Scientist: The target is a HEPN domain-containing protein: MNQDKIIKDLVCKWIKKAKNDLLSAERELSFEDPITDVVCFHCQQSAEKYLKAFLVHHQVYFPMTHRILELLELCATIDLSFREELEDADILTDYAVELRYPDIWLETGIEESKEALEIAKKVKEFVLKKLGVESDKNTKQNQT

The starting nanobody, numbered sequentially along its chain, is: EVQLVESGGGLVQAGGSLRLSCVASGITYSGHLKAWYRQPPGNERDWVATIGRRRTKYADSVKGRFTVSRDNAKNTLYLQMNSLEPEDTATYYCWDGYYDIWGQGTLVTVSS

A model of the two together, with the target as the first chain:
């Protein structure tokens, strides 16, 4: 009971941070001249945090990493559909690195940032469905 | 442990060509951002070229002469350098963005 509440609270914290990153990406993209690199970065951060929320829910250890495929492989040890459905989300991994190395920065464009946003939204919806947050009016049922 | 090893450097006359290789060992994920840098003698390390999943980008000084490419099955990054000039003399380094690591470099000397 207390341990389940602690885990649930931590999962909620990860989801909140992931939602804030996605909101930041959406807001920036909505401007007339958006900073598309910032959009892509927040898309990567959102996807990373949603995957970490799933791992926390299942009490699976994960290293400090920005590598989306590494997180997907860990999720797949619990549910193989993560690898099957979300493998393409690993394209987001580069966006965590590009902002740290301005010399090698590959300028992103609007279409690339829109694609990144769609991928991040797909990760969000997939993770929330697996956690029973948006498709289940009672996220605590356990029953069948 | 991931390590990068560059090779293919050497002495070449101006107008000549060289192909550099960077072989990665211990890599599980190879389709990501990679780059070449160079450090001319007595100078700072300068960016040369980047290869990402969809695009490549080149420093102005090498556009049209250098081509970056990769073979993901062999975990190898390449730099084809054509029409070499003495100003291209430098130690060339590869960088892997997935692991954020550098190789030890390979020396290219272009004689006039």
């Amino acid at each position: 009971m207390n341990q389940d509440k602690i885990i649930k609270d931590l999962v909620c914290k990860w989801i909140k941070k992931a939602k804030n990153d996605l909101l930041s990406a959406e807001r920036e993209l909505s401007f007339e001249d958006p900073i598309t690199d910032v959009v892509c970065f927040h898309c990567q951060q959102s996807a990373e945090k949603y995957l970490k929320a799933f791992l926390v829910h299942h009490q699976v250890y994960f290293p400090m990493t920005h590598r989306i495929l590494e997180l997907l492989e860990l999720c797949a040890t619990i549910d193989l559909s993560f690898r099957e459905e979300l493998e393409d989300a690993d394209i987001l991994t580069d966006y965590a690195v590009e902002l740290r190395y301005p010399d090698i920065w590959l300028e992103t464009g609007i279409e690339e940032s829109k694609e990144a946003l769609e991928i991040a939204k797909k990760v969000k919806e997939f993770v929330l469905k697996k956690l029973g947050v948006e498709s289940d009016k009672n996220t605590k049922q356990n029953q069948t | 442990e991931v390590q990068l090893v560059e090779s293919g450097g050497g002495l070449v006359q101006a107008g000549g060509s060289l192909r550099l290789s960077c072989v990665a060992s211990g890599i599980t994920y190879s389709g990501h951002l990679k780059a070449w840098y160079r450090q001319p003698p007595g100078n700072e390390r300068d960016w040369v070229a980047t290869i990402g999943r969809r695009r490549t980008k080149y420093a102005d000084s090498v556009k049209g002469r250098f081509t970056v490419s990769r073979d993901n099955a062999k975990n190898t990054l390449y730099l084809q350098m054509n029409s070499l000039e003495p100003e291209d003399t430098a130690t060339y380094y590869c960088w892997d963005g997935y692991y954020d690591i550098w190789g030890q470099g390979t020396l290219v000397t272009v004689s006039s």

Colleague: All structures and binding effects here are computed by a model rather than measured.

Scientist: The first round is T50V+R53S, in CDR2. Binder T50 hydrogen-bonds to the backbone of target I104 and contacts L106, while binder R53 rests against target I91. Is the prediction a gain, loss, or wash?

Colleague: A loss, and the model finds no convincing bound arrangement. Valine lacks threonine's hydroxyl and serine lacks arginine's reach, so either substitution could be responsible.

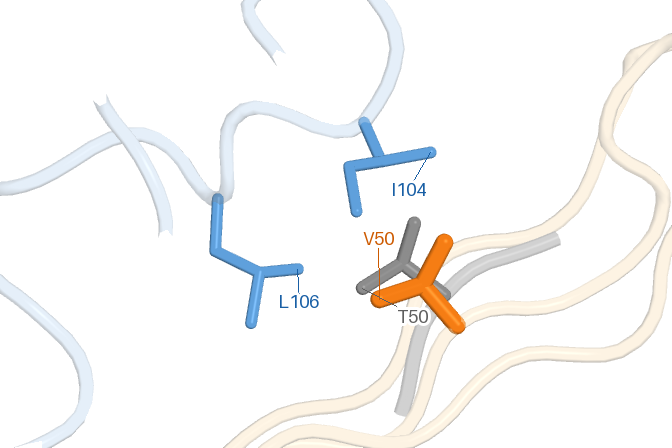
T50V near target I104 and L106, with the old side chain gray, the new one orange and target residues blue. Dashes in these pictures mark polar contacts in a single prediction; the text counts only contacts that most of the models share.

Scientist: In CDR1, binder L33 touches target D94, E98 and L106, and its backbone hydrogen-bonds to D94. Might L33G be expected to bind more poorly?

Colleague: Yes, poorer binding is expected, again without a reliable docking position. Glycine probably removes useful hydrophobic packing and loosens the loop.

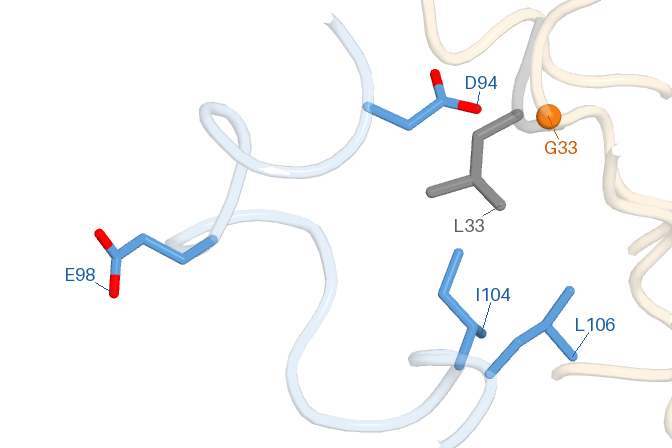
L33G with target D94, E98, I104 and L106.

Scientist: Binder K57, in CDR2, lies against target L106. Would K57F outcompete the incumbent, our best design so far?

Colleague: Plausibly not; they look evenly matched in the model. The ring contacts target W105, L106 and E107, but binder Y37 loses touch with target I104, and other shifts may also offset the added packing.

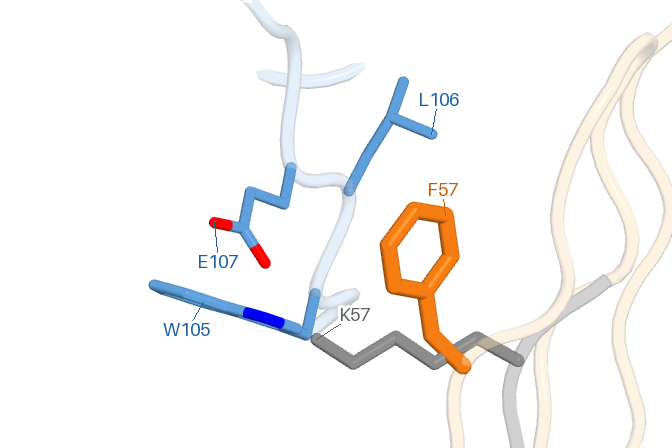
K57F with target W105, L106 and E107.

Scientist: Its neighbor, binder T56, only grazes target L106. Choose one predicted label for T56V: beneficial, detrimental, or neutral.

Colleague: Neutral. Valine is similar in size and just as peripheral, so the hydroxyl seems to matter little.

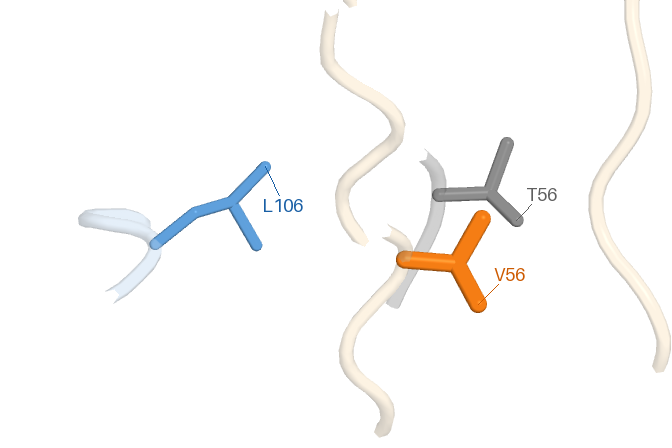
T56V beside target L106.

Scientist: Binder R55, also in CDR2, hydrogen-bonds to the backbone of target E107, and binder K57 still contacts target L106. Would R55N+K57S tighten or loosen the modelled grip?

Colleague: Tighten it, so this becomes the incumbent. Binder N55 keeps the bond to target E107, while binder S57 also bonds to that backbone and touches target W105. Short polar side chains may suit this loop's exposed backbone better than long, flexible ones, though neither substitution can take the credit alone.

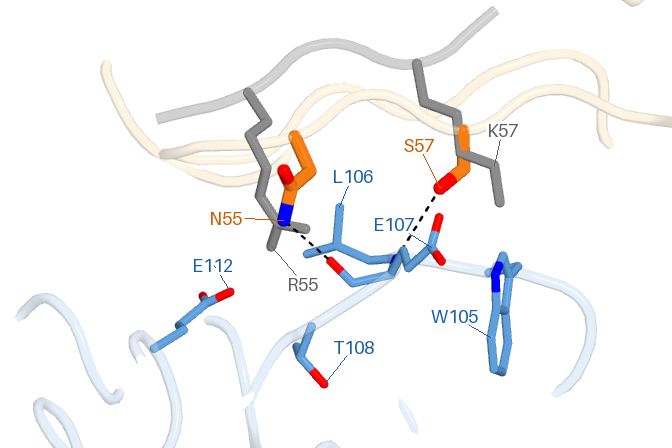
R55N+K57S with target W105, L106, E107, T108 and E112.

Scientist: In CDR3, binder D100 now forms a salt bridge with target R100 and a hydrogen bond with target Y101. Quick check on D100W: predicted gain, loss, or wash?

Colleague: A wash. Tryptophan gives up those bonds but spreads across target H66, A96, V97, R100 and Y101. The broader packing probably just repays the lost polar interactions, and aspartate stays.

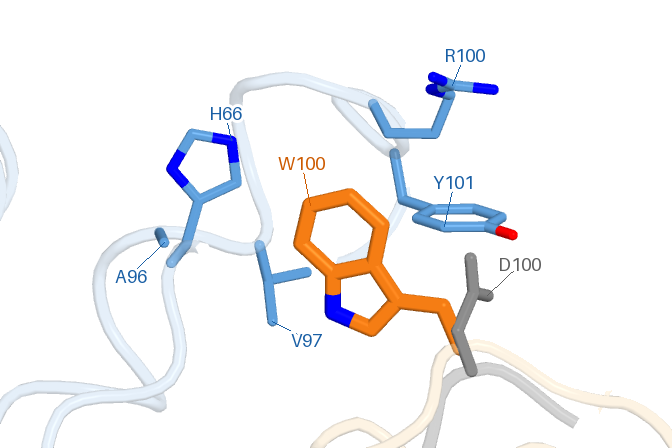
D100W with target H66, A96, V97, R100 and Y101.

Scientist: Binder W95, in CDR3, presses against target V97, Y101 and I104. Might W95L be expected to bind more poorly?

Colleague: No; it is expected to bind far better, and becomes the incumbent. Leucine retains only the Y101 contact, but CDR2 gains contacts with target W105 and E107. My inference is that the bulky indole keeps the surrounding surfaces from settling together.

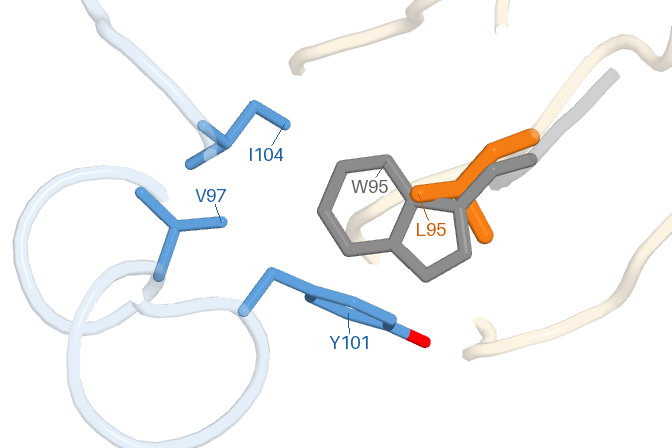
W95L with target V97, Y101 and I104.

Scientist: Nearby, binder G97 has only a backbone hydrogen bond to target R100. Would G97Y outcompete the incumbent?

Colleague: Yes, the model suggests it would, and it is carried forward. Tyrosine lies against target T93, D94, V97, R100 and Y101 and hydrogen-bonds to the backbone of A96. It seems to fill vacant space along the helix, with a ring for packing and a hydroxyl for anchoring.

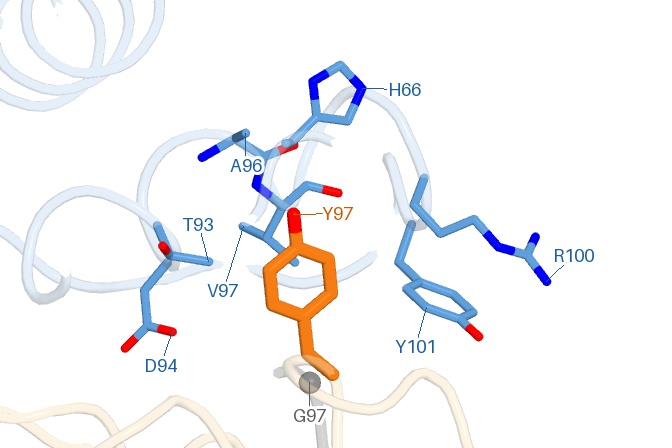
G97Y with target H66, T93, D94, A96, V97, R100 and Y101.

Scientist: Next in CDR3, binder Y98 contacts target R67, D90 and T93 and hydrogen-bonds to D90. Is Y98H predicted to be beneficial, detrimental, or neutral?

Colleague: Detrimental. Histidine still bonds to target D90, touches T93 and makes a backbone hydrogen bond with R67, but loses the packing against R67 and D90. The larger ring's coverage probably matters.

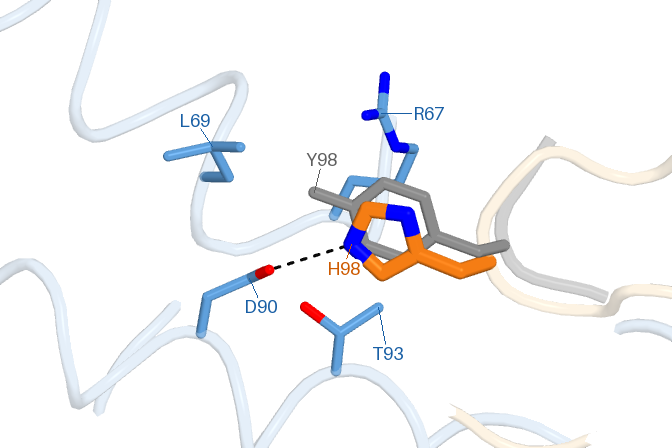
Y98H with target R67, L69, D90 and T93.

Scientist: Binder Y97 covers the target from T93 to Y101 and bonds to A96. Would Y97V tighten or loosen the predicted grip?

Colleague: Loosen it. Valine touches target V97 and Y101 and restores the backbone bond to R100, but reaches neither T93, D94 nor A96. Binder H32 also loses its hold on target D94. A small hydrophobic group is apparently too short for this space.

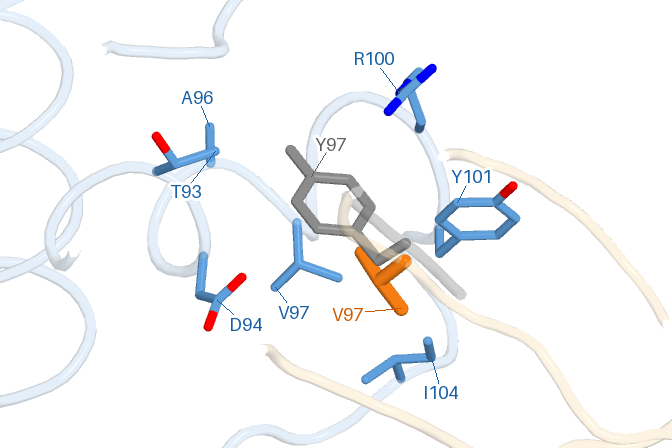
Y97V with target T93, D94, A96, V97, R100, Y101 and I104.

Scientist: Binder L95 and D100 both touch target Y101, and D100 also hydrogen-bonds to it and pairs with target R100. What does the model make of L95I+D100L: gain, loss, or wash?

Colleague: A large loss, with no dependable bound structure. Isoleucine branches closer to the backbone and may fit badly. Leucine at 100 sacrifices the polar bonds, perhaps without tryptophan's compensating surface. The two effects can't be separated.

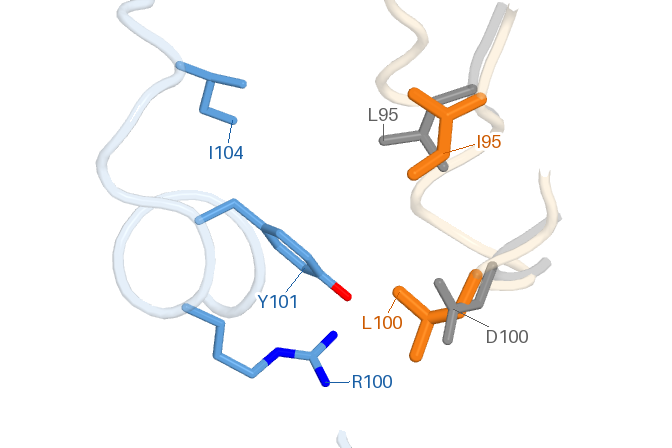
L95I+D100L with target R100, Y101 and I104.

Scientist: Binder G52, in CDR2, just brushes target L106. Might G52R be expected to bind more poorly?

Colleague: Yes, far poorer binding is expected. Arginine gains a salt bridge with target E112 and touches D94 and Y95, but binder L33 and Y37 lose target I104, and binder W47 loses target D103. The added bulk probably pushes the target loop out of place.

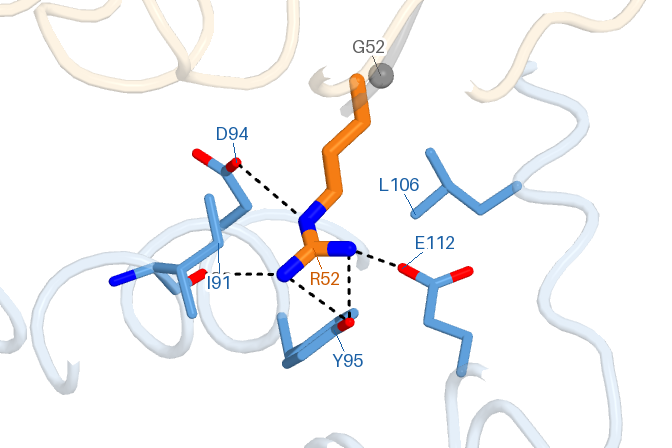
G52R with target I91, D94, Y95, L106 and E112.

Scientist: Binder L33 now touches target D94, V97, I104 and L106, with its backbone still bonded to D94. Would L33Y outcompete the incumbent?

Colleague: No, it is predicted to lose by a wide margin. Tyrosine keeps target D94 and L106 but trades V97 and I104 for Y95, and binder H32 lets go of target D90. Since glycine also fares worse, this site seems to need a mid-sized hydrophobic group.

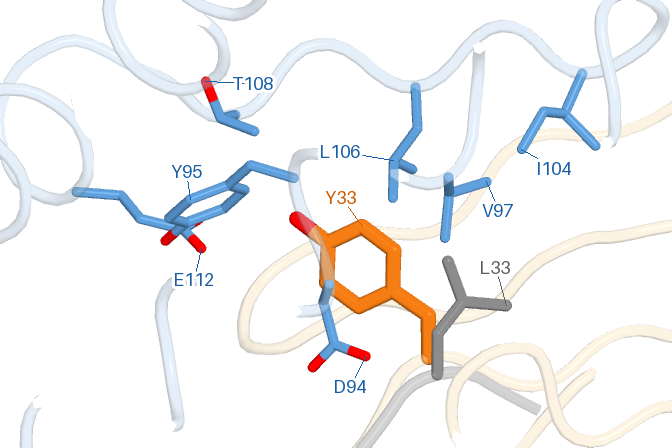
L33Y with target D94, Y95, V97, I104, L106, T108 and E112.

Scientist: In this incumbent, binder T56 only skims target E107. Which predicted label fits T56V now: beneficial, detrimental, or neutral?

Colleague: Neutral again. Valine makes the same marginal contact, so the position probably remains outside the working interface.

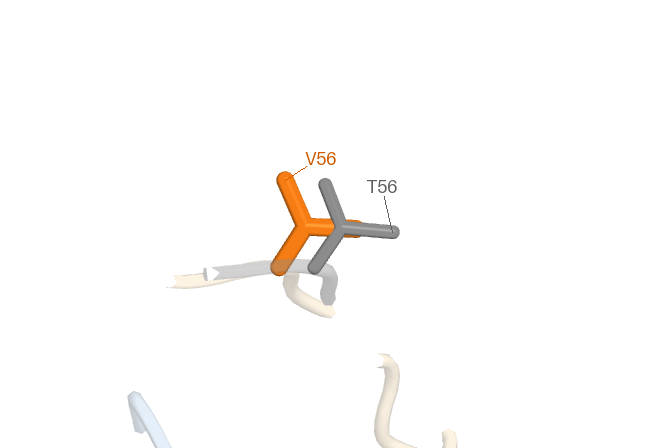
T56V, with no target residue close enough to be drawn.

Scientist: Binder Y99, in CDR3, now has only slight contact with target R67. Would Y99F tighten or loosen the modelled grip?

Colleague: Neither, likely. Phenylalanine is equally distant from R67, and the missing hydroxyl has no apparent partner on the target.

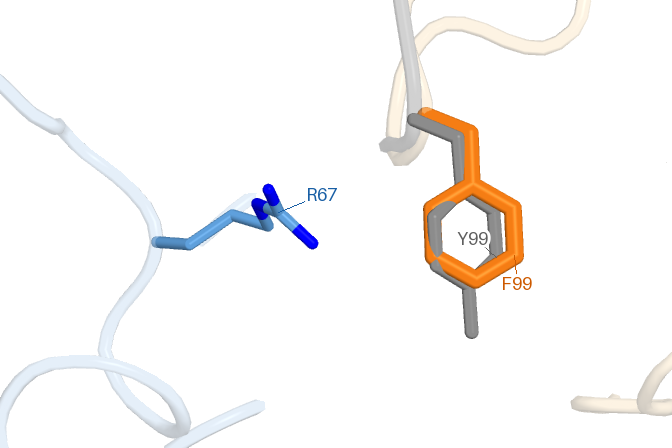
Y99F beside target R67.

Scientist: Binder L95 rests against target Y101. Quick sanity check on the reversion L95W: predicted gain, loss, or wash?

Colleague: A large loss. Tryptophan regains target V97 and I104, but binder L33 loses target I104, binder W47 loses target D103, and binder Y97 loses target R100. Leucine thus wins in both backgrounds, probably because it leaves its neighbors room.

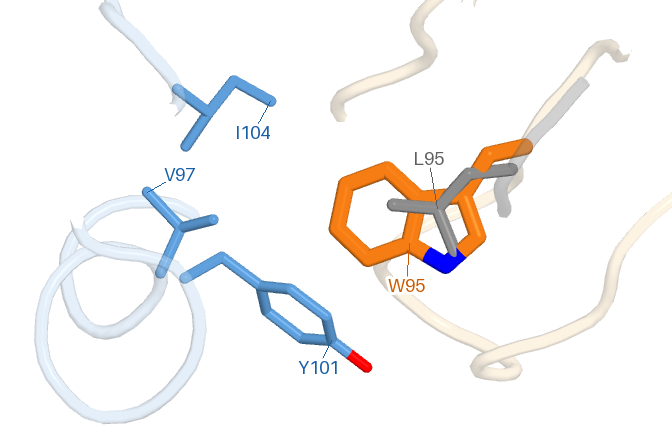
L95W with target V97, Y101 and I104.

Scientist: Which design comes out best overall?

Colleague: The one carrying R55N+K57S+W95L+G97Y, which has a confidently modelled interface and is predicted to bind far better than the start: EVQLVESGGGLVQAGGSLRLSCVASGITYSGHLKAWYRQPPGNERDWVATIGRRNTSYADSVKGRFTVSRDNAKNTLYLQMNSLEPEDTATYYCLDYYYDIWGQGTLVTVSS

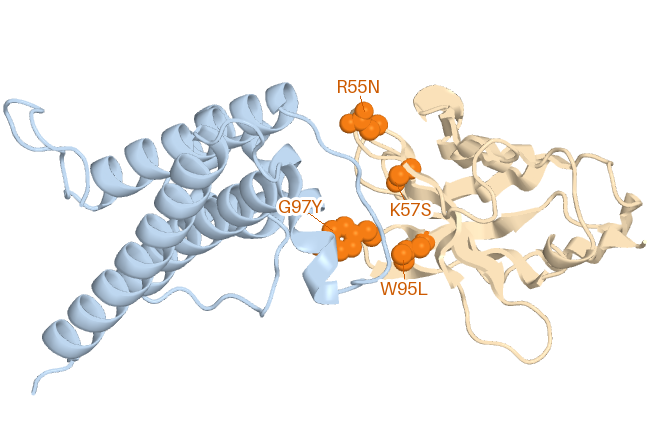
The whole final complex, with the target pale blue, the binder pale orange and side chains that differ from the start as orange spheres.

Scientist: So what does this target want from a binder?

Colleague: The predictions favor a close fit to two adjoining surfaces. Along the target's helical stretch from D90 to R100, they favor tyrosines at binder 97 and 98, combining broad packing with hydrogen bonds. Binder H32 bonds to target D90 and D94. Binder D100 pairs with target R100 and Y101, although tryptophan does about as well there.

On the target loop from Y101 to E107, they favor leucines at binder 33 and 95, with framework Y37 and W47 enclosing target D103 and I104. Small polar residues at binder 50, 55 and 57 bond to that loop's backbone, though their individual contributions are unresolved. Binder 56 and 99 tolerate conservative changes.

The predictions argue against crowding binder 33, 52 or 95, shrinking 33, 97 or 98, and making either T50V+R53S or L95I+D100L. An extra contact or salt bridge appears to be a poor trade when it displaces the packing around target I104.